# Side-chain changes in a minibinder against a YrhB domain-containing protein

The target is a YrhB domain-containing protein from Hyphomicrobiales.

Target sequence: MKKIGFEEAETLAKSRIKELEKSVGCDLSITLENTKYLSNGWIFFYNSTSFVETGEIRWALGGNGPIFISEDGALFELRSDLPWQEALKQVKAN

Starting binder sequence: QIEFGDNWEILLKVIEKIIKELKKKKKIKSAKEIAEIIKKEKGIKVKNEKEFINFIKLVKDKLSQ

Here is the predicted structure of the unmutated complex.
């Protein structure tokens, strides 16, 4: 079975947050410095582009759970009301 | 020890401050009411309202101990 690398995982996460912009109502960006590198995948955090660029709290999102991409290329949106470690445990790969 | 990551760790201090201020004024507010105060006072957009309210409940419970 072929495993994906980081660049493909980042592309998948970027595509998903582009879709989410419609429902959120603002531009979104991945906060790459916060990415979690796991043995079986990656967790990408994101926020409004304005927050990523300025750090000003008025542009921060609430309820914006991160995106887990497995090494198999599966995408899961994690809960925002749990620590990421606990949110990850609740994800069903299949 | 617990890492919440970027997505709401940013708001934790704001939420804690608001809850502490309400406690000092002996004002009882639900997590939903606190969520509305945060959105109004800080102008924050909320992607998942239910999860945002649940997080506020967790902070309220922690601060009541």
């Amino acid at each position: 079975m072929k495993k994906i690398g980081f660049e493909e995982a980042e592309t998948l996460a970027k595509s998903r947050i582009k879709e989410l912009e419609k429902s959120v109502g603002c531009d979104l960006s991945i906060t790459l410095e916060n990415t979690k590198y796991l043995s079986n995948g990656w967790i990408f955090f994101y926020n409004s582009t304005s927050f990523v660029e300025t750090g000003e709290i008025r542009w921060a999102l609430g309820g914006n759970g991160p995106i887990f991409i497995s090494e198999d290329g599966a995408l899961f949106e994690l809960r925002s009301d749990l620590p990421w470690q606990e949110a990850l445990k609740q994800v069903k790969a299949n | 020890q617990i890492e919440f990551g970027d997505n709401w760790e940013i708001l934790l201090k704001v939420i804690e401050k608001i809850i502490k201020e309400l406690k000092k004024k002996k004002k009882i507010k639900s997590a939903k009411e606190i969520a509305e105060i945060i959105k109004k006072e800080k102008g924050i957009k909320v992607k998942n309202e239910k999860e945002f309210i649940n997080f506020i409940k967790l902070v309220k419970d922690k601060l009541s101990q």

All structures and binding outcomes described here are computed predictions, and none comes from an experiment.

## Helix 2 and the interface loops

The first variant makes the binder changes Q1S and K42I. Gln1 has no steady target contact, and Lys42, in helix 2, only grazes target Arg58. The variant is predicted to bind more tightly than the starting design. Ser1 brushes target Gln85, Ile42 rests against target Ile57, and binder Phe4 and Asn7 gain contacts with target Asp81 and Phe51, respectively. The hydrophobic pairing of isoleucines may help, although neither change is tested alone. This variant becomes the template, the design on which variants are built and against which they are judged until one improves on it.

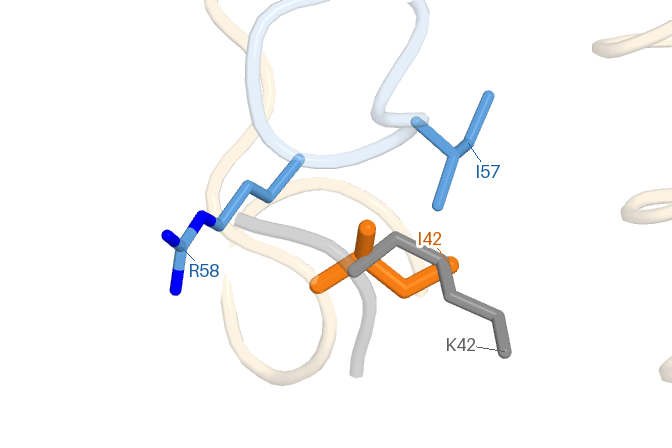
K42I beside target Ile57 and Arg58, with the old side chain in gray, the new one in orange and target residues in blue. Throughout, dashed lines are the polar contacts of just the one model drawn; a bond that most other predictions lack is treated as absent in the text.

D6S, I44R and K47R alter binder loops. Asp6 hydrogen-bonds to target Thr31 and contacts Asn34 and Phe45, while Ile44 meets target Arg58. Lys47 lies along target Leu20, Val24, Tyr46 and Asn64, with a salt bridge to Glu77 and a backbone hydrogen bond to Gly62. This combination is predicted to bind much more weakly. Arg47 keeps the bridge and backbone bond but sits near target Arg16, Arg44 hardly reaches target Arg58, and Ser6 has no lasting contact. Charge repulsion and the lost aspartate interactions are both plausible causes.

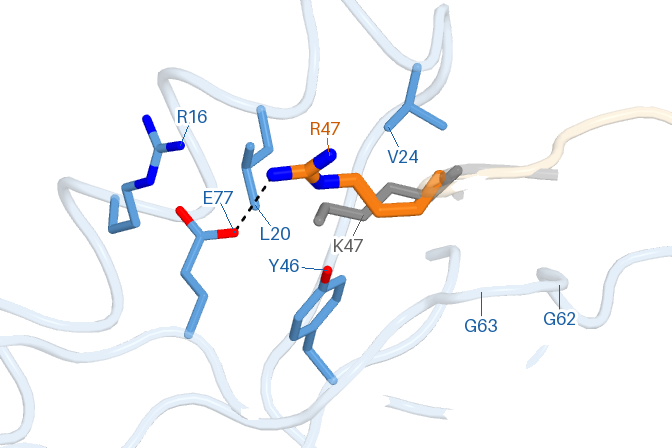
K47R among target Arg16, Leu20, Val24, Tyr46 and Glu77.

The next variant combines G5D, N48Q and N54H. Binder Gly5 skims target Phe45, Asn48 pairs its backbone with target Gly63, and Asn54 hydrogen-bonds to target Asp81. It is predicted to bind more weakly than the template. Gln48 and His54 preserve the old interactions, and Asp5 settles against target Phe45, so the contacts do not explain the loss.

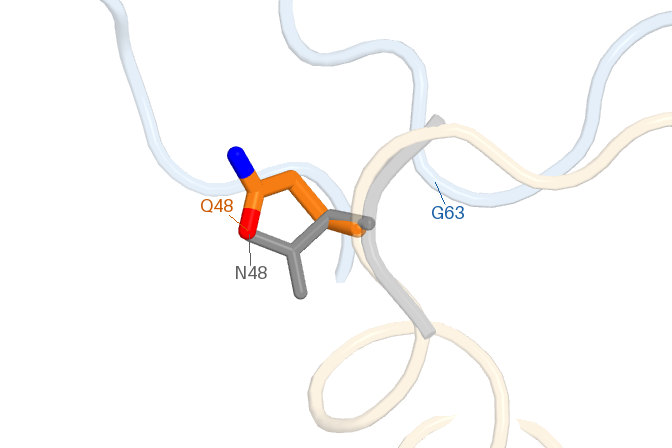
N48Q next to target Gly63.

## The N-terminal loop and helix 1

E3K and W8F replace binder Glu3, which forms a salt bridge with target Lys36 and a backbone hydrogen bond with target Trp84, and binder Trp8, which has no consistent contact in this template. With these changes, the design is predicted to bind more weakly. Lys3 only brushes target Pro83, Trp84 and Gln85, while Phe8 meets target Ser80. Binder Asn7 trades target Phe51 and Leu61 for Asn64. The new contacts may be too little to offset the lost anchoring of the loop.

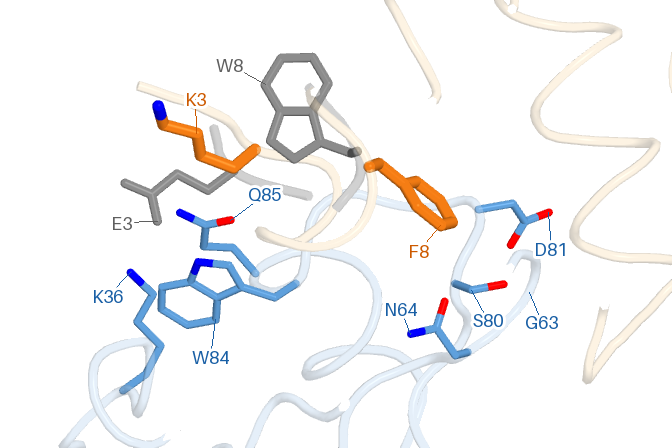
E3K and W8F with target Lys36, Ser80, Trp84 and Gln85.

D6S returns alongside L11I and K45V. Binder Asp6 engages target Thr31, Asn34 and Phe45, and Leu11 touches target Ile57. Lys45 lies against target Gly25 and Cys26 and pairs its backbone with Gly62. The variant is predicted to bind far more weakly. Ile11 contacts target Ala60, and Val45 meets target Leu61 and adds a backbone bond to Ala60. However, Ser6 again disengages, and binder Asn7 loses target Phe51 and Leu61. D6S is a suspect because it is shared with an earlier large loss, but it is never isolated.

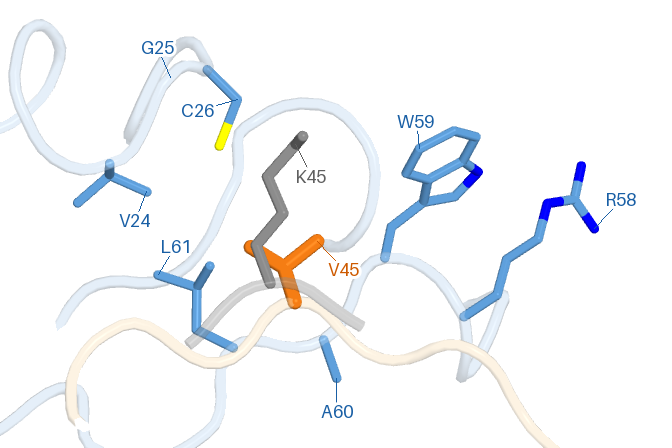
K45V near target Gly25, Cys26, Ala60 and Leu61.

In the variant with S1F and F4L, the replaced residues are Ser1, lightly touching target Gln85, and Phe4, seated on target Asp81, Leu82 and Pro83. The resulting binder is predicted to bind much more weakly. Phe1 finds no stable partner, Leu4 only skims target Phe45, Leu82 and Trp84, and binder Ile2 leaves target Pro83. In this arrangement of the loop, the broad ring at position 4 may supply packing that leucine cannot.

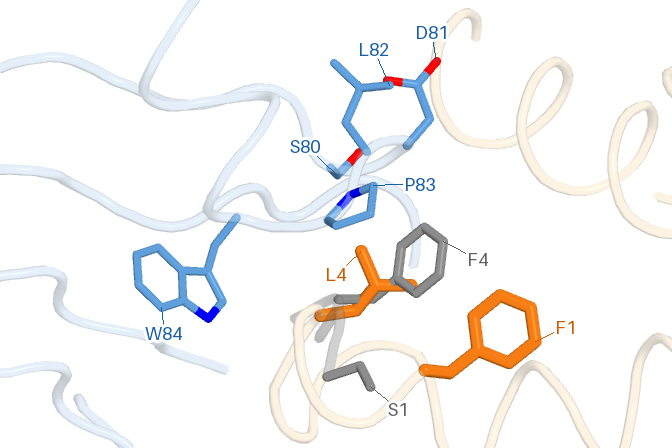
F4L and S1F with the target segment from Ser80 to Trp84.

E3K is next combined with G5M and L11M. Binder Glu3 holds target Lys36 and Trp84, Gly5 grazes target Phe45, and Leu11 contacts target Ile57. This variant is predicted to bind much more tightly and becomes the template. Met11 lies against target Leu61 and Gly62, whereas Lys3 lightly touches target Glu33 and Asn34, and Met5 brushes that same asparagine.

The N-terminal loop appears to move: binder Ile2 switches from target Pro83 to Phe51, and Phe4 leaves target Asp81 and Leu82. Binder Trp8 now meets target Asp81, and Asn7 hydrogen-bonds to the backbone of target Asn64. A flexible methionine at position 11 may seat helix 1 better, and the rearrangement may compensate for the lost Glu3 bonds, but no single change can take the credit.

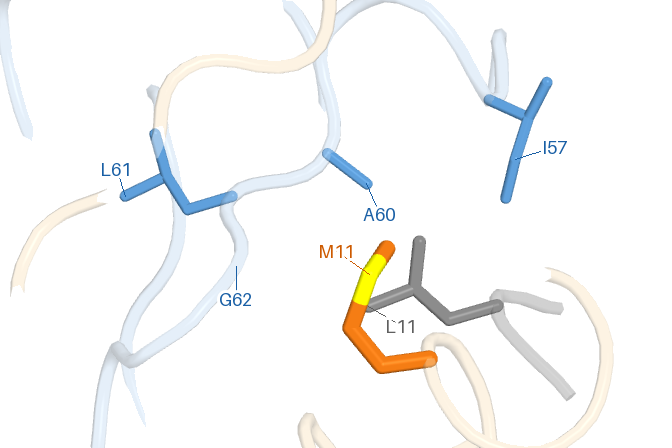
L11M with target Ile57, Ala60, Leu61 and Gly62.

## The loops facing target Gly62 and Phe45

I2T and K47M act on the new template. Binder Ile2 contacts target Phe51, and Lys47 runs along target Leu20, Val24 and Asn64 while forming its salt bridge with Glu77. The variant is predicted to bind about as tightly as the template and is not adopted. Thr2 only grazes target Phe51 and Gly55. Met47 lacks the bridge but keeps the packing and the backbone bond to target Gly62, and adds target Tyr46. This suggests that nonpolar packing can stand in for the charge at position 47.

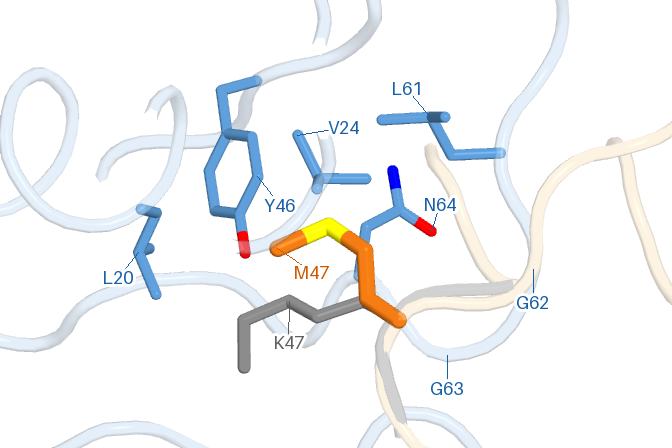
K47M among target Leu20, Val24, Tyr46, Gly62 and Asn64.

K45R and F52D both involve neighbours of target Gly62. Binder Lys45 bonds to its backbone while touching target Cys26, and binder Phe52, in helix 3, covers the glycine. Carrying this pair, the binder is predicted to bind far more weakly. It cannot be placed reliably on the target, so its new contacts are unknown. One possibility is that replacing an aromatic ring with a carboxylate disrupts packing at the interface or within the binder.

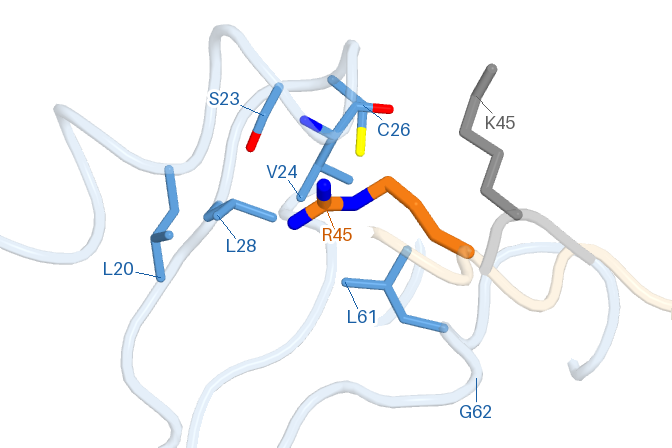
K45R, overlaid on the template's pose, with target Val24, Cys26, Leu61 and Gly62.

Another variant pairs D6Y with G43E. Binder Asp6 now rests on target Phe45, and Gly43 just reaches target Arg58. The design is predicted to bind much more weakly. Yet Tyr6 contacts target Asn34, Lys36, Phe45 and Trp84 and hydrogen-bonds to that lysine, while Glu43 still grazes target Arg58. These contacts do not account for the outcome. The loop might need a backbone shape at position 43 that glycine adopts more easily.

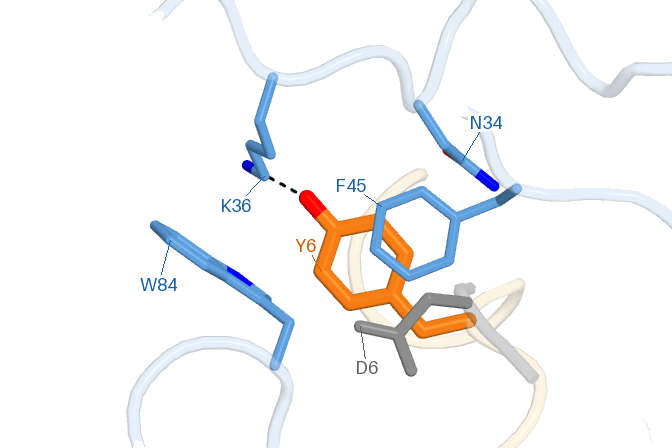
D6Y with target Asn34, Lys36, Phe45 and Trp84.

## Helix 3 and the surrounding contacts

N48A and E51I replace binder Asn48, backbone-paired with target Gly63, and Glu51, which lies against target Arg79 and hydrogen-bonds to the backbone and side chain of target Ser80. The variant is predicted to bind far more weakly. No dependable bound arrangement emerges. Isoleucine cannot make the glutamate's side-chain hydrogen bonds, which offers a likely reason, although N48A may contribute.

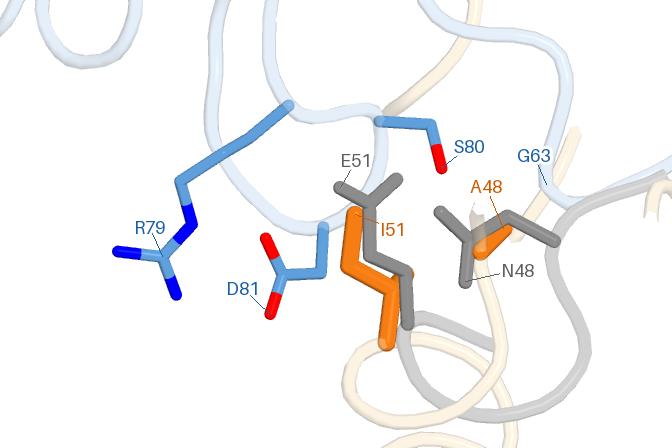
E51I and N48A with target Gly63, Arg79, Ser80 and Asp81.

F4L is then paired with E51D. In this template binder Phe4 contacts target Glu33, while Glu51 engages target Arg79 and Ser80. Predicted binding is essentially unchanged, and the template is retained. Leu4 makes a backbone hydrogen bond to target Asn34, and Asp51 preserves the bonds to target Ser80 despite the nearby negative charge of target Asp81. A shorter carboxylate thus seems adequate. The Phe4 ring may also matter less now that it has left target Leu82.

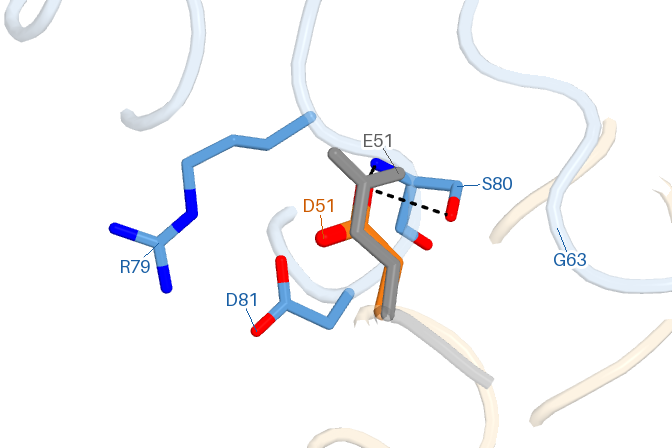
E51D near target Gly63, Arg79, Ser80 and Asp81.

F4Y and V14A change the binder residues resting on target Glu33 and Ile57, respectively. Relative to the template, this variant is predicted to bind more weakly. Tyr4 keeps its partner, but Ala14 makes no steady contact, and binder Ile44 shifts from target Leu61 to Ala60. Lost hydrophobic packing on target Ile57 is the simplest interpretation, though an effect of the added hydroxyl cannot be excluded.

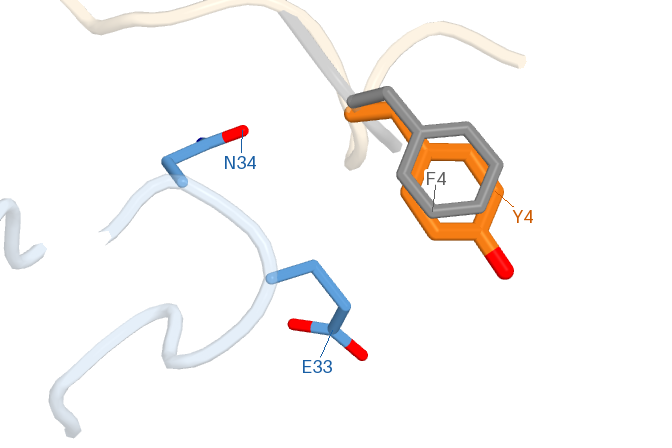
F4Y beside target Glu33 and Asn34.

With V46S and E51L, the changes fall on binder Val46, which lies against target Gly62, and Glu51, the partner of target Arg79 and Ser80. The binder is predicted to bind much more weakly. Ser46 and Leu51 make only glancing contacts, binder Met11 loses target Gly62, and Asn48 loses its backbone bond to target Gly63. Removing nonpolar packing and polar bonds together probably loosens this whole stretch.

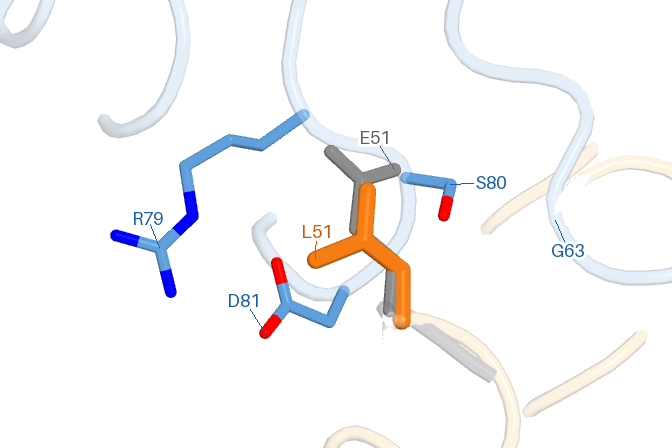
E51L with target Gly63, Arg79, Ser80 and Asp81.

A further variant carries D6E, E51Y and L58A. Binder Asp6 touches target Phe45, Glu51 bonds to target Ser80, and Leu58 skims target Asp81. It is predicted to bind far more weakly. Glu6 adds a salt bridge to target Lys36 and a hydrogen bond to target Trp84. Tyr51 lies against target Arg79 and Asp81 without bonding to Ser80, Ala58 loses touch with the target, and binder Asn54 no longer hydrogen-bonds to target Asp81. The losses along helix 3 plausibly outweigh any gain at position 6.

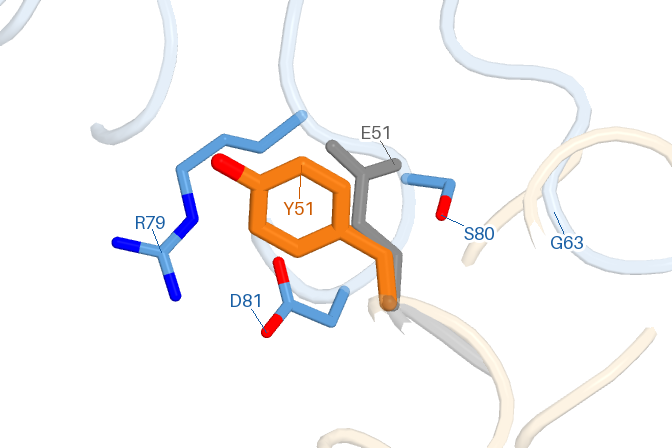
E51Y beside target Gly63, Arg79, Ser80 and Asp81.

I42D, K45H and E51Q are made together. Binder Ile42 now only grazes target Arg58, Lys45 contacts target Cys26 and Gly62, and Glu51 holds target Arg79 and Ser80. The combination is predicted to bind more weakly. Asp42 remains peripheral, and Gln51 keeps the glutamate's interactions. His45 retains the backbone bond to target Gly62 but exchanges Cys26 for contact with Leu61 and a hydrogen bond to the Val24 backbone. Binder Ile44 loses target Arg58. The cause is unresolved, but the preserved bonds to target Ser80 may explain why the loss is smaller than in variants with a hydrophobic or aromatic residue 51.

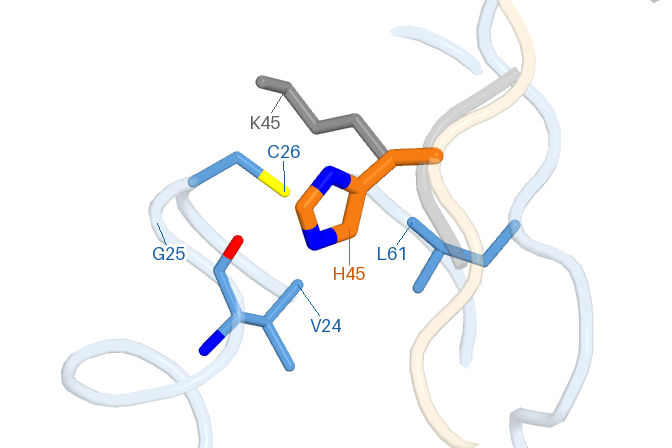
K45H with target Val24, Gly25, Cys26 and Leu61.

## The interface as a whole

The best design carries Q1S, E3K, G5M, L11M and K42I. It is predicted to bind much more tightly than the starting design, and its interface is modelled with confidence.

Final binder sequence: SIKFMDNWEIMLKVIEKIIKELKKKKKIKSAKEIAEIIKKEIGIKVKNEKEFINFIKLVKDKLSQ

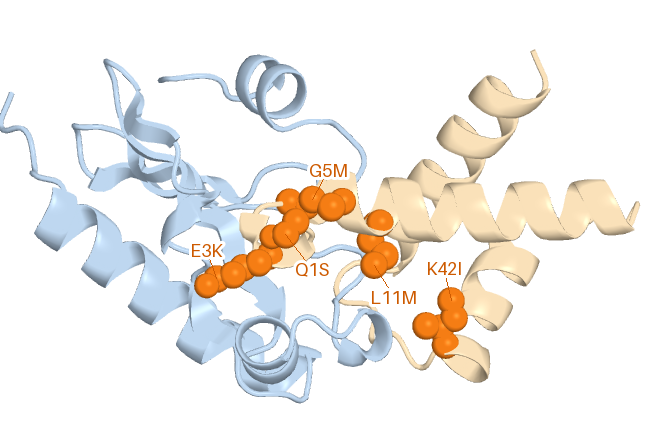
The final complex, with the target in pale blue, the binder in pale orange and side chains that differ from the start as orange spheres.

The predictions favor a binder whose residues 45, 47 and 48 pair their backbones with target Gly62 and Gly63, with hydrophobic Met11, Val46 and Phe52 gathered around target Gly62. Position 47 suits a long, unbranched side chain, lysine or methionine, against target Leu20 and Val24. Position 51 suits glutamate or aspartate bonded to target Ser80, with binder Asn54 bonded to target Asp81 nearby. Nonpolar residues complete the modelled surface: Ile2 and Ile10 on target Phe51, Val14 on target Ile57, and Trp8 across target Asp81 to Pro83.

Because every variant combines changes, the cautions are inferences. The predictions disfavor hydrophobic or aromatic residues at binder position 51, a charge at 52, smaller side chains at 14 and 46, and arginines close to target Arg16 and Arg58. They also favor keeping binder Asp6, Gly43, Lys45 and Asn48, since every variant that replaces one of them is predicted to bind more weakly, even when it gains contacts.